# Side-chain variants of a minibinder against BamE

The target was an outer membrane protein assembly factor BamE domain-containing protein from Pseudomonadota.

Target sequence: MTKSGFLATLATALASALLPACDIVNLPQIKPGITTATEVLERMGEPGFRHWNDDGTATWEYSRQPAGVHCYMISFDRQQVVARLEQVLGDEYYARVRPGMSKDDIRRLLGTPGSRTMFDNLREEIWEWRIESLLPSEETYFMVHFDTAHGAVKKSSKRTEPKA

Starting binder sequence: MKKKYSKKFLEIEEKAKEEGLSSEEIVKEALKILGMTLEEFKKLGVKTEFFGPDENRPKTEAEYIEVNLFDYFIKLDFKLE

Predicted starting complex, target first:
Amino acid sequence: MTKSGFLATLATALASALLPACDIVNLPQIKPGITTATEVLERMGEPGFRHWNDDGTATWEYSRQPAGVHCYMISFDRQQVVARLEQVLGDEYYARVRPGMSKDDIRRLLGTPGSRTMFDNLREEIWEWRIESLLPSEETYFMVHFDTAHGAVKKSSKRTEPKA
Amino acid sequence: MKKKYSKKFLEIEEKAKEEGLSSEEIVKEALKILGMTLEEFKKLGVKTEFFGPDENRPKTEAEYIEVNLFDYFIKLDFKLE
């Protein structure tokens, strides 16, 4: 690695941490009951996905997958004011995964996975999220297995492996 | 809960680091251990789709096949347990 390549990499990393994708700076500014959808767009940018709820309100998905271990869901009331801000990649949410849930149910619960793997001959699909590990030397993933014939959850699991 | 990891993949990773194997060589080693040709692997229809920033996506065909071999190797082994 040359000195030029190292310095460019360092500068890019610092800029990313300090500018519009910096969650440490932006998330505390999102205040339920106060912050509007317009302000969320200004602070967080366009969401990666927009969910429409049964009551006609929206939930905006800000996934940090696959590089990060978080996924933020910002739900709005009917006046376009933030009602809730949630980090959905946590044990409380994993515990809500049940056999028979649809892919849409899982996406609404956990957000867009970091990756999915199709096993065409086995009619199986596995969605994977990178999640917080117990140890800094490890990588931990949450996985949801679907039967592709019906698009329904078969099971979920976690795996942990050493960092590369 | 104990970590489940394909022993065969771990052996390939160790060999790759010790001998400095390229992605293409890693693919050949994995296929040899699995006892299948590249054509046979491609017919299995294993395909991994990455969402989000490009930094985690394979950059070459060899890297793409390696990722799919890793997913097949690990997830099939994990599934069989």

All structures here were modeled, and every effect on binding is a prediction rather than a measurement.

## The binder's first helix and first strand

The first design carried tyrosine in place of Leu10 and arginine in place of Lys47. Leu10, in the binder's first helix, had no stable target contact, while Lys47, in its first strand, formed a backbone hydrogen bond with the target's Met118. The design was predicted to bind better and became the incumbent. In a shifted pose, Tyr10 lay against the target's Glu161, and Arg47 kept the backbone bond, rested on Met118 and formed a salt bridge with the target's Asp120. Either swap could account for the gain.

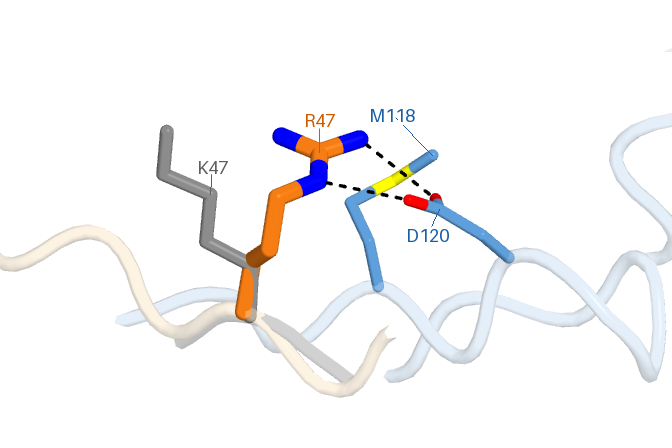
Arginine (orange) in place of the binder's Lys47 (gray), with the target's Met118 and Asp120 in blue. In every panel, a dashed line is a polar contact in that particular model; some don't hold up in repeat predictions, and the text doesn't count them.

The next design had tyrosine in place of Phe51, a strand residue that lay along the target from Thr112 to Arg116 and bonded to the backbone of Gly114. It was predicted to bind far worse and was set aside. No reliable pose emerged, but the site may be unable to accommodate an added hydroxyl.

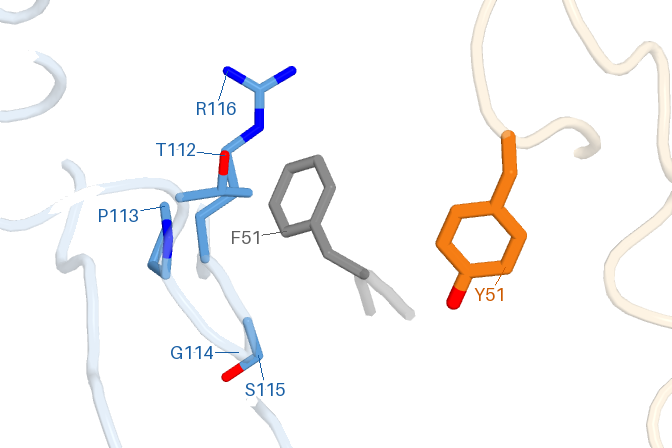
Tyrosine in place of Phe51, overlaid on the earlier pose beside the target's Thr112 to Arg116.

## The fourth helix and its surroundings

Phenylalanine was tried in place of Val67, a fourth-helix residue touching the target's Lys3 and Phe6. The predicted effect was negative, so valine stayed. The ring contacted only Phe6, and the binder's Lys43 lost a hydrogen bond to the target's Asn121 as the pose shifted, perhaps to make room for the extra bulk.

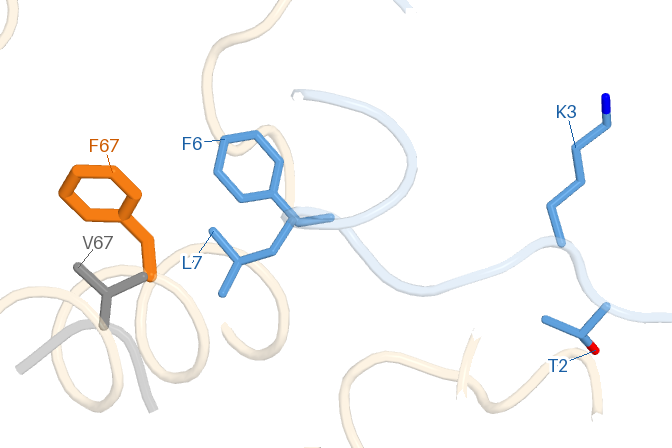
Phenylalanine in place of Val67, near the target's Lys3 and Phe6.

Another design combined leucine in place of Tyr10 with tyrosine in place of Phe70. Tyr10 had touched the target's Glu161, and Phe70, in the fourth helix, its Thr2 and Arg159. This pair was predicted to bind more weakly and was dropped. Leu10 made no lasting contact, whereas Tyr70, in an altered pose, met the target's Leu7 and hydrogen-bonded to Arg159 and Glu161. New hydrogen bonds thus did not ensure a gain, although neither swap could be blamed alone.

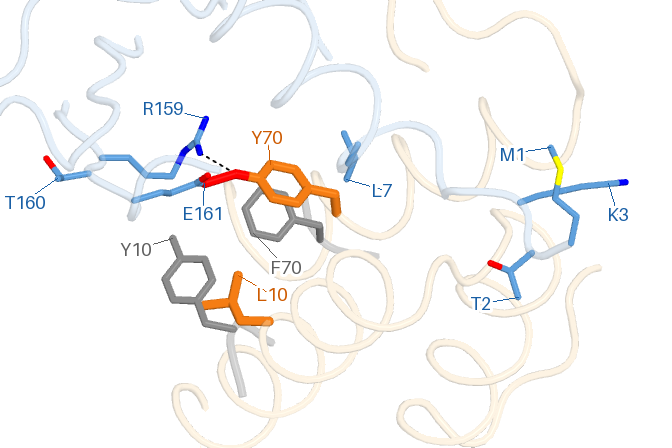
Tyrosine in place of Phe70 and leucine in place of Tyr10, with the target's Leu7, Arg159 and Glu161.

Asparagine in place of Phe9 came together with leucine in place of Glu49. Phe9, in the first helix, only grazed the target's Met1 and Thr2, but the strand's Glu49 held the target's Arg116 through packing, a backbone hydrogen bond and a salt bridge. The combination was computed to be strongly unfavorable, and the incumbent stood. The binder could not be placed with confidence. Loss of the salt bridge was one plausible cause, and disturbance of the first helix another.

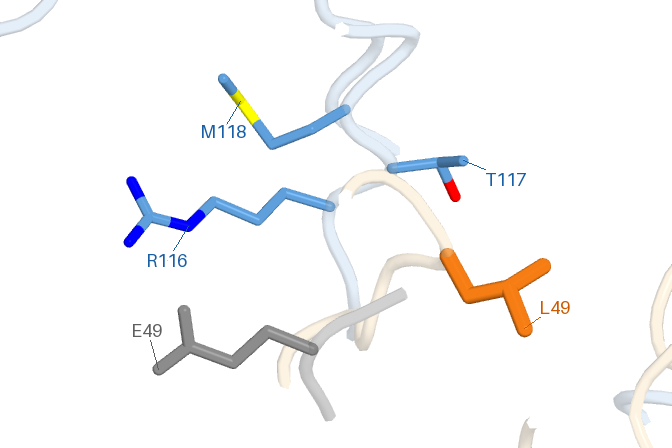
Leucine in place of Glu49, superimposed on the earlier pose beside the target's Arg116 to Met118.

Glutamine was then put in place of Tyr72, which leaned from the fourth helix onto the target's Phe119. The swap was predicted to be deleterious and was not kept. Gln72 had no stable partner and the pose moved, suggesting that contact between the two rings had helped seat the helix.

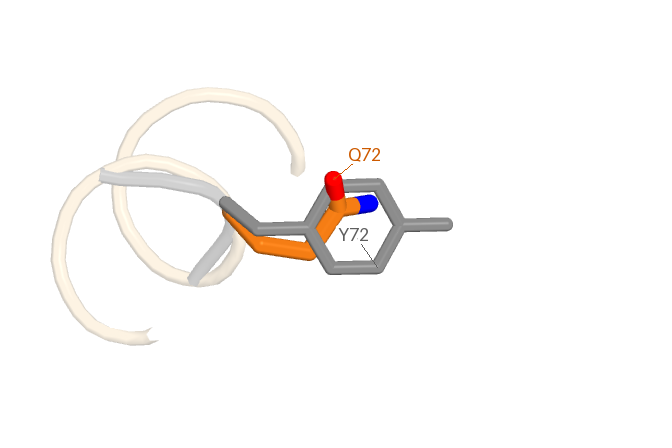
Glutamine in place of Tyr72, with the old binder overlaid on the new pose and no target residue near enough to draw.

A further design had serine in place of Phe51 and valine in place of Pro58. Phe51 had covered the target's Thr112 to Arg116, and Pro58, in a loop, had touched its Phe6. The design was predicted to bind far more weakly and was discarded. It gave no dependable pose. Together with the tyrosine result, this suggested a close fit around phenylalanine, though replacing the loop's rigid proline may also have mattered.

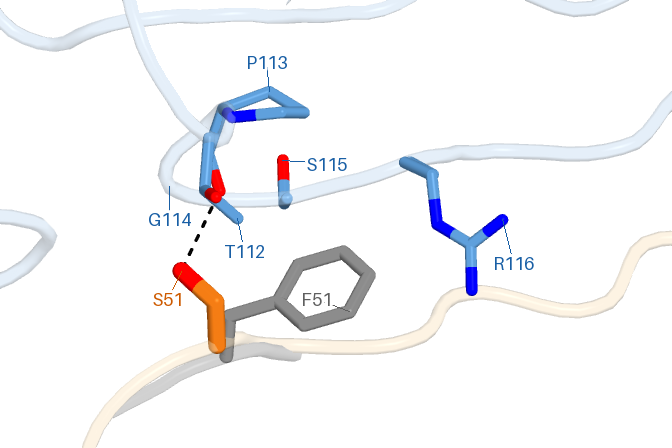
Serine in place of Phe51, with the target's Thr112 to Arg116.

The fourth helix next received glutamate in place of Ile74 and alanine in place of Lys75. Ile74 had contacted the target's Met143 and Arg159, while Lys75 had touched its Phe119 and formed a salt bridge with its Glu124. The predicted effect was positive, and both swaps entered the incumbent. Glu74 preserved the packing and added a salt bridge to Arg159, despite lying near the target's Glu128. Ala75 still touched Phe119, which the binder's Asp71 now reached too. The new charge pair, the smaller side chain at 75, or both may have helped.

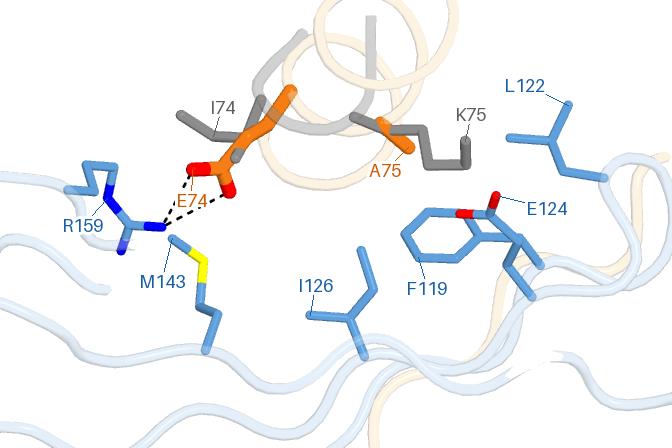
Glutamate in place of Ile74 and alanine in place of Lys75, with the target's Phe119, Glu124, Met143 and Arg159.

## The paired strands

Leucine was tested in place of Arg47, the partner of the target's Met118 and Asp120. The swap was predicted to be severely deleterious, so arginine remained. No trustworthy pose was obtained. Since both lysine and arginine had supported a modeled complex, a positive charge near Asp120 probably mattered.

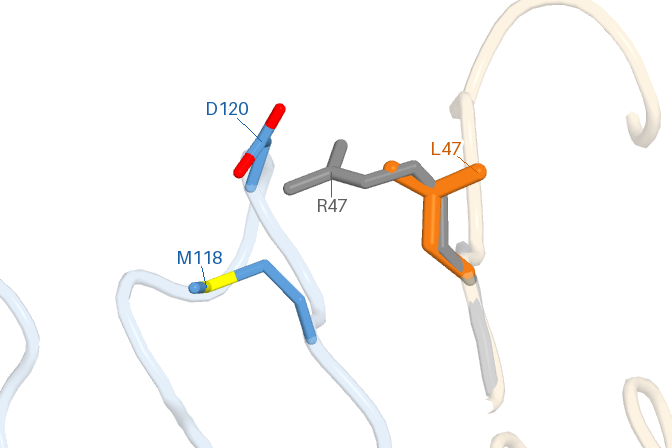
Leucine in place of Arg47, with the target's Met118 and Asp120.

Leucine in place of Arg47 was also paired with asparagine in place of Phe50, a strand residue resting on the target's Ser115. This design was predicted to bind far worse than the incumbent and was dropped. Its pose was again uncertain. Because the leucine alone had caused a large loss, little could be inferred about position 50.

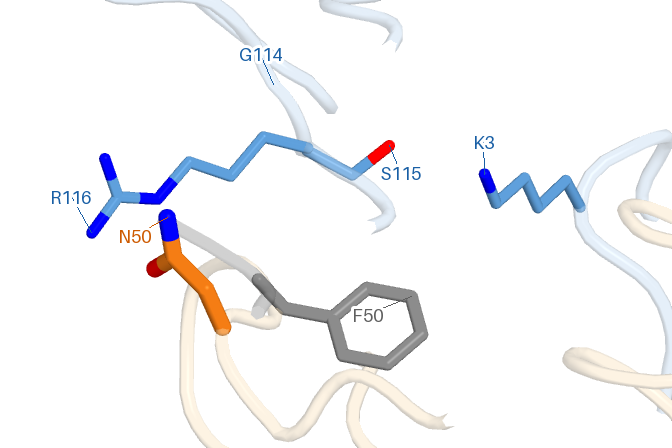
Asparagine in place of Phe50, overlaid on the earlier pose with the target's Lys3 and Gly114 to Arg116.

## The helix face and the interface rim

Proline was introduced in place of Phe70, which lay against the target's Arg159. The predicted effect was strongly negative, leaving the incumbent unchanged. Pro70 still touched Arg159, but the binder's Glu74 lost its salt bridge to that residue, and its Asp71 lost a hydrogen bond to the target's Thr117. Proline lacks a backbone amide hydrogen and probably distorted the helix.

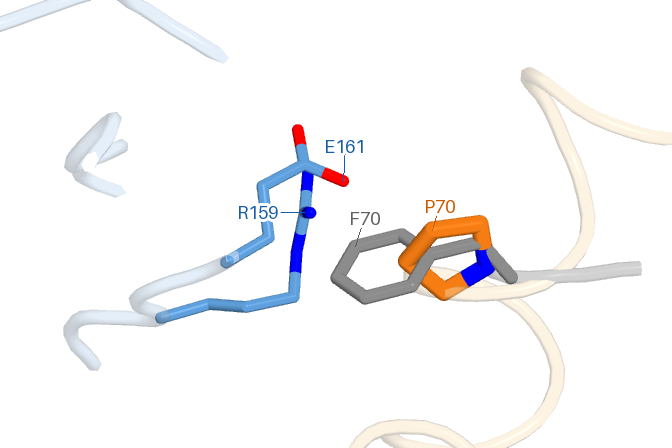
Proline in place of Phe70 near the target's Arg159 and Glu161, with the old binder overlaid on the new pose.

The following design had lysine in place of Asp71. The aspartate had touched the target's Thr117 and Phe119, hydrogen-bonding to the former, and had paired with its Lys3 while sitting near its Glu128. This design was predicted to bind far more tightly and became the incumbent. Lys71 retained the packing and formed a salt bridge with Glu128. Turning repulsion into attraction apparently outweighed both the lost polar contacts and the nearness of the target's positive Arg159.

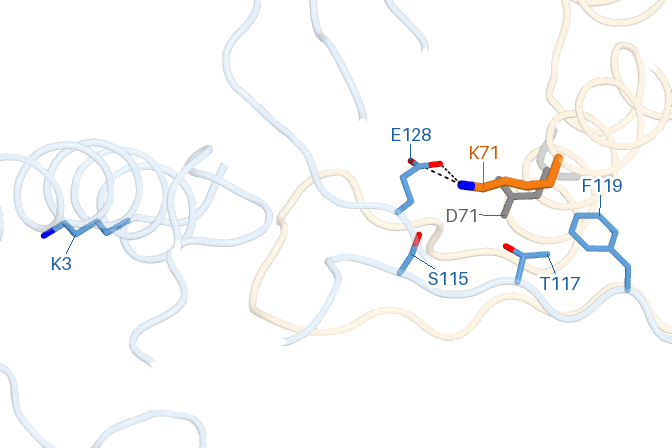
Lysine in place of Asp71, with the target's Lys3, Thr117, Phe119 and Glu128.

Glutamine was tried in place of Glu55, a loop residue without a stable target contact. The swap was predicted to be roughly neutral and was not adopted. Gln55 likewise found no partner, which probably explained the indifference to charge, although the binder's Asp54 lost touch with the target's Pro66.

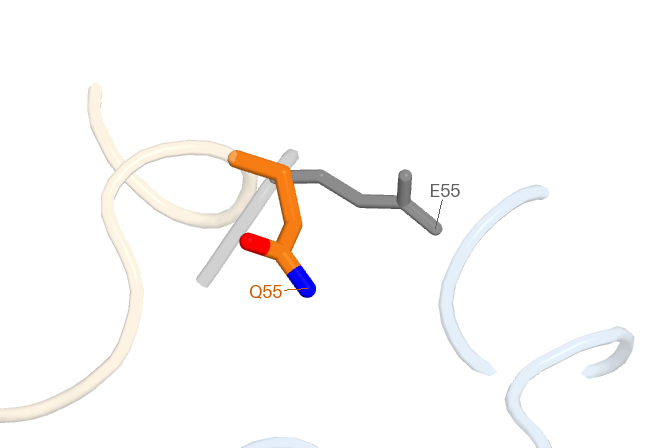
Glutamine in place of Glu55, with the old binder superimposed on the new pose and no target residue close enough to show.

Next came arginine in place of Tyr10, which by then only brushed the target's Arg159 and Glu161. Predicted binding was about the same, and tyrosine was retained. Arg10 made only glancing contact with Glu161, seemingly too little for the opposite charges to help.

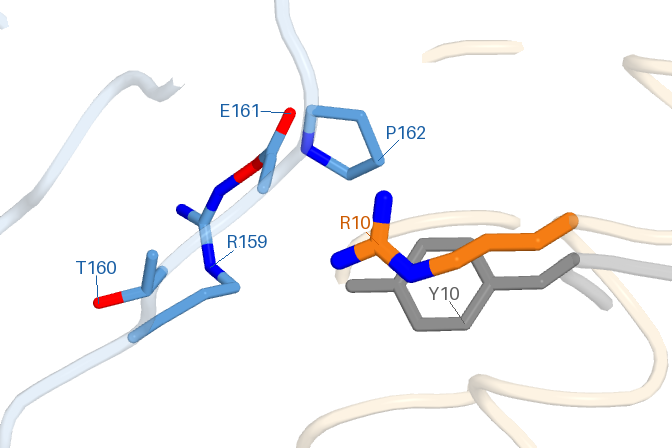
Arginine in place of Tyr10, with the target's Arg159 to Pro162.

Arginine was also put in place of Lys79, a fourth-helix residue touching the target's Leu122. The predicted effect was essentially neutral, so lysine stayed. Arg79 kept that contact and gained a salt bridge with the target's Glu124, but it also approached the target's Lys154, and the attraction and repulsion may have canceled.

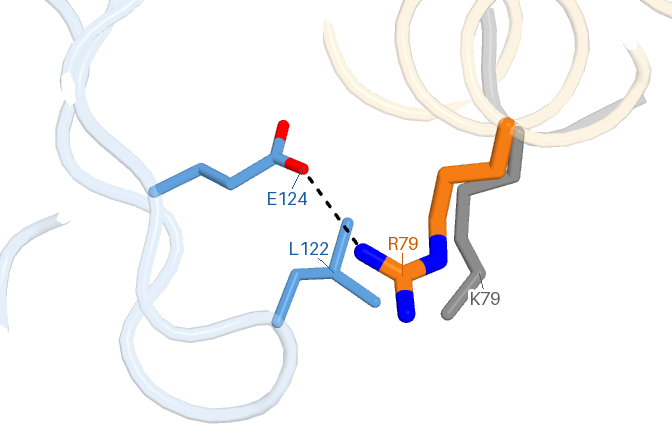
Arginine in place of Lys79, with the target's Leu122 and Glu124.

Leucine was examined in place of Phe70, whose ring rested on the target's Arg159. The swap was computed to be unfavorable and was rejected. Leu70 had no persistent target contact, and the binder's Glu74 lost its packing against the target's Met143. A flat ring probably covered the arginine better than a branched side chain could.

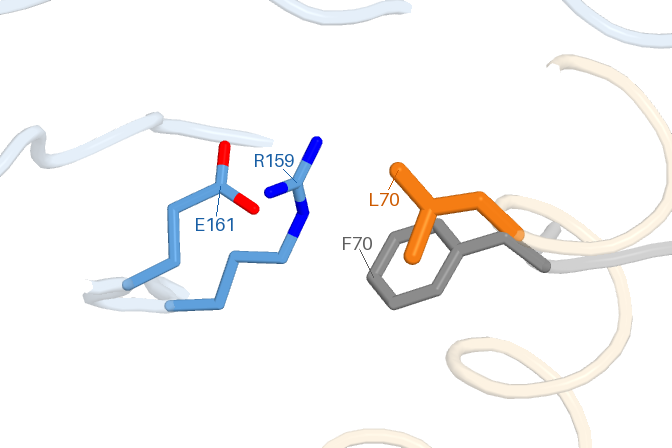
Leucine in place of Phe70, with the target's Arg159 and Glu161.

## The interface as a whole

The best design overall carried Tyr10, Arg47, Lys71, Glu74 and Ala75, and was predicted to bind far better than the starting binder.

Final binder sequence: MKKKYSKKFYEIEEKAKEEGLSSEEIVKEALKILGMTLEEFKKLGVRTEFFGPDENRPKTEAEYIEVNLFKYFEALDFKLE

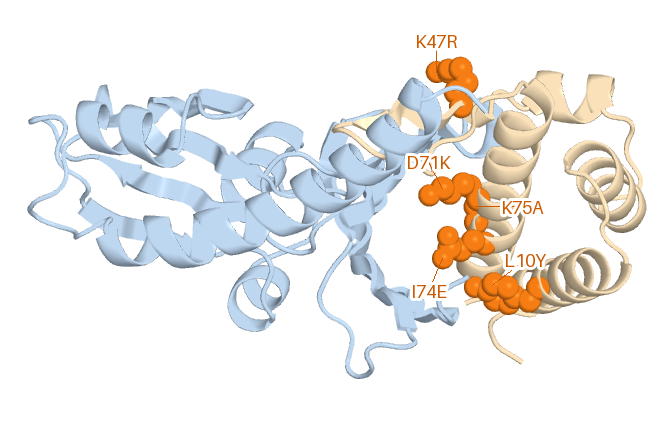
The final complex, with the target in pale blue, the binder in pale orange and side chains differing from the start as orange spheres.

The predictions favored a binder strand paired backbone to backbone with the target from Gly114 to Asp120. They favored a positive residue at binder position 47 facing Asp120, and phenylalanine at 51 over Thr112 to Arg116. Glutamate at 49, opposite Arg116, also appeared useful, although it was never changed alone.

On the binder's fourth helix, the predictions favored phenylalanine at 70 against the target's Arg159, tyrosine at 72 against its Phe119, and especially lysine at 71 opposite its Glu128. Glutamate at 74, beside Arg159, and alanine at 75 were supported only as a pair. Single swaps at binder positions 10, 55 and 79 made little predicted difference. The models argued against an acid at 71, proline at 70, extra bulk at 67, leucine at 47, removal of the rings at 70 and 72, and even an added hydroxyl at 51.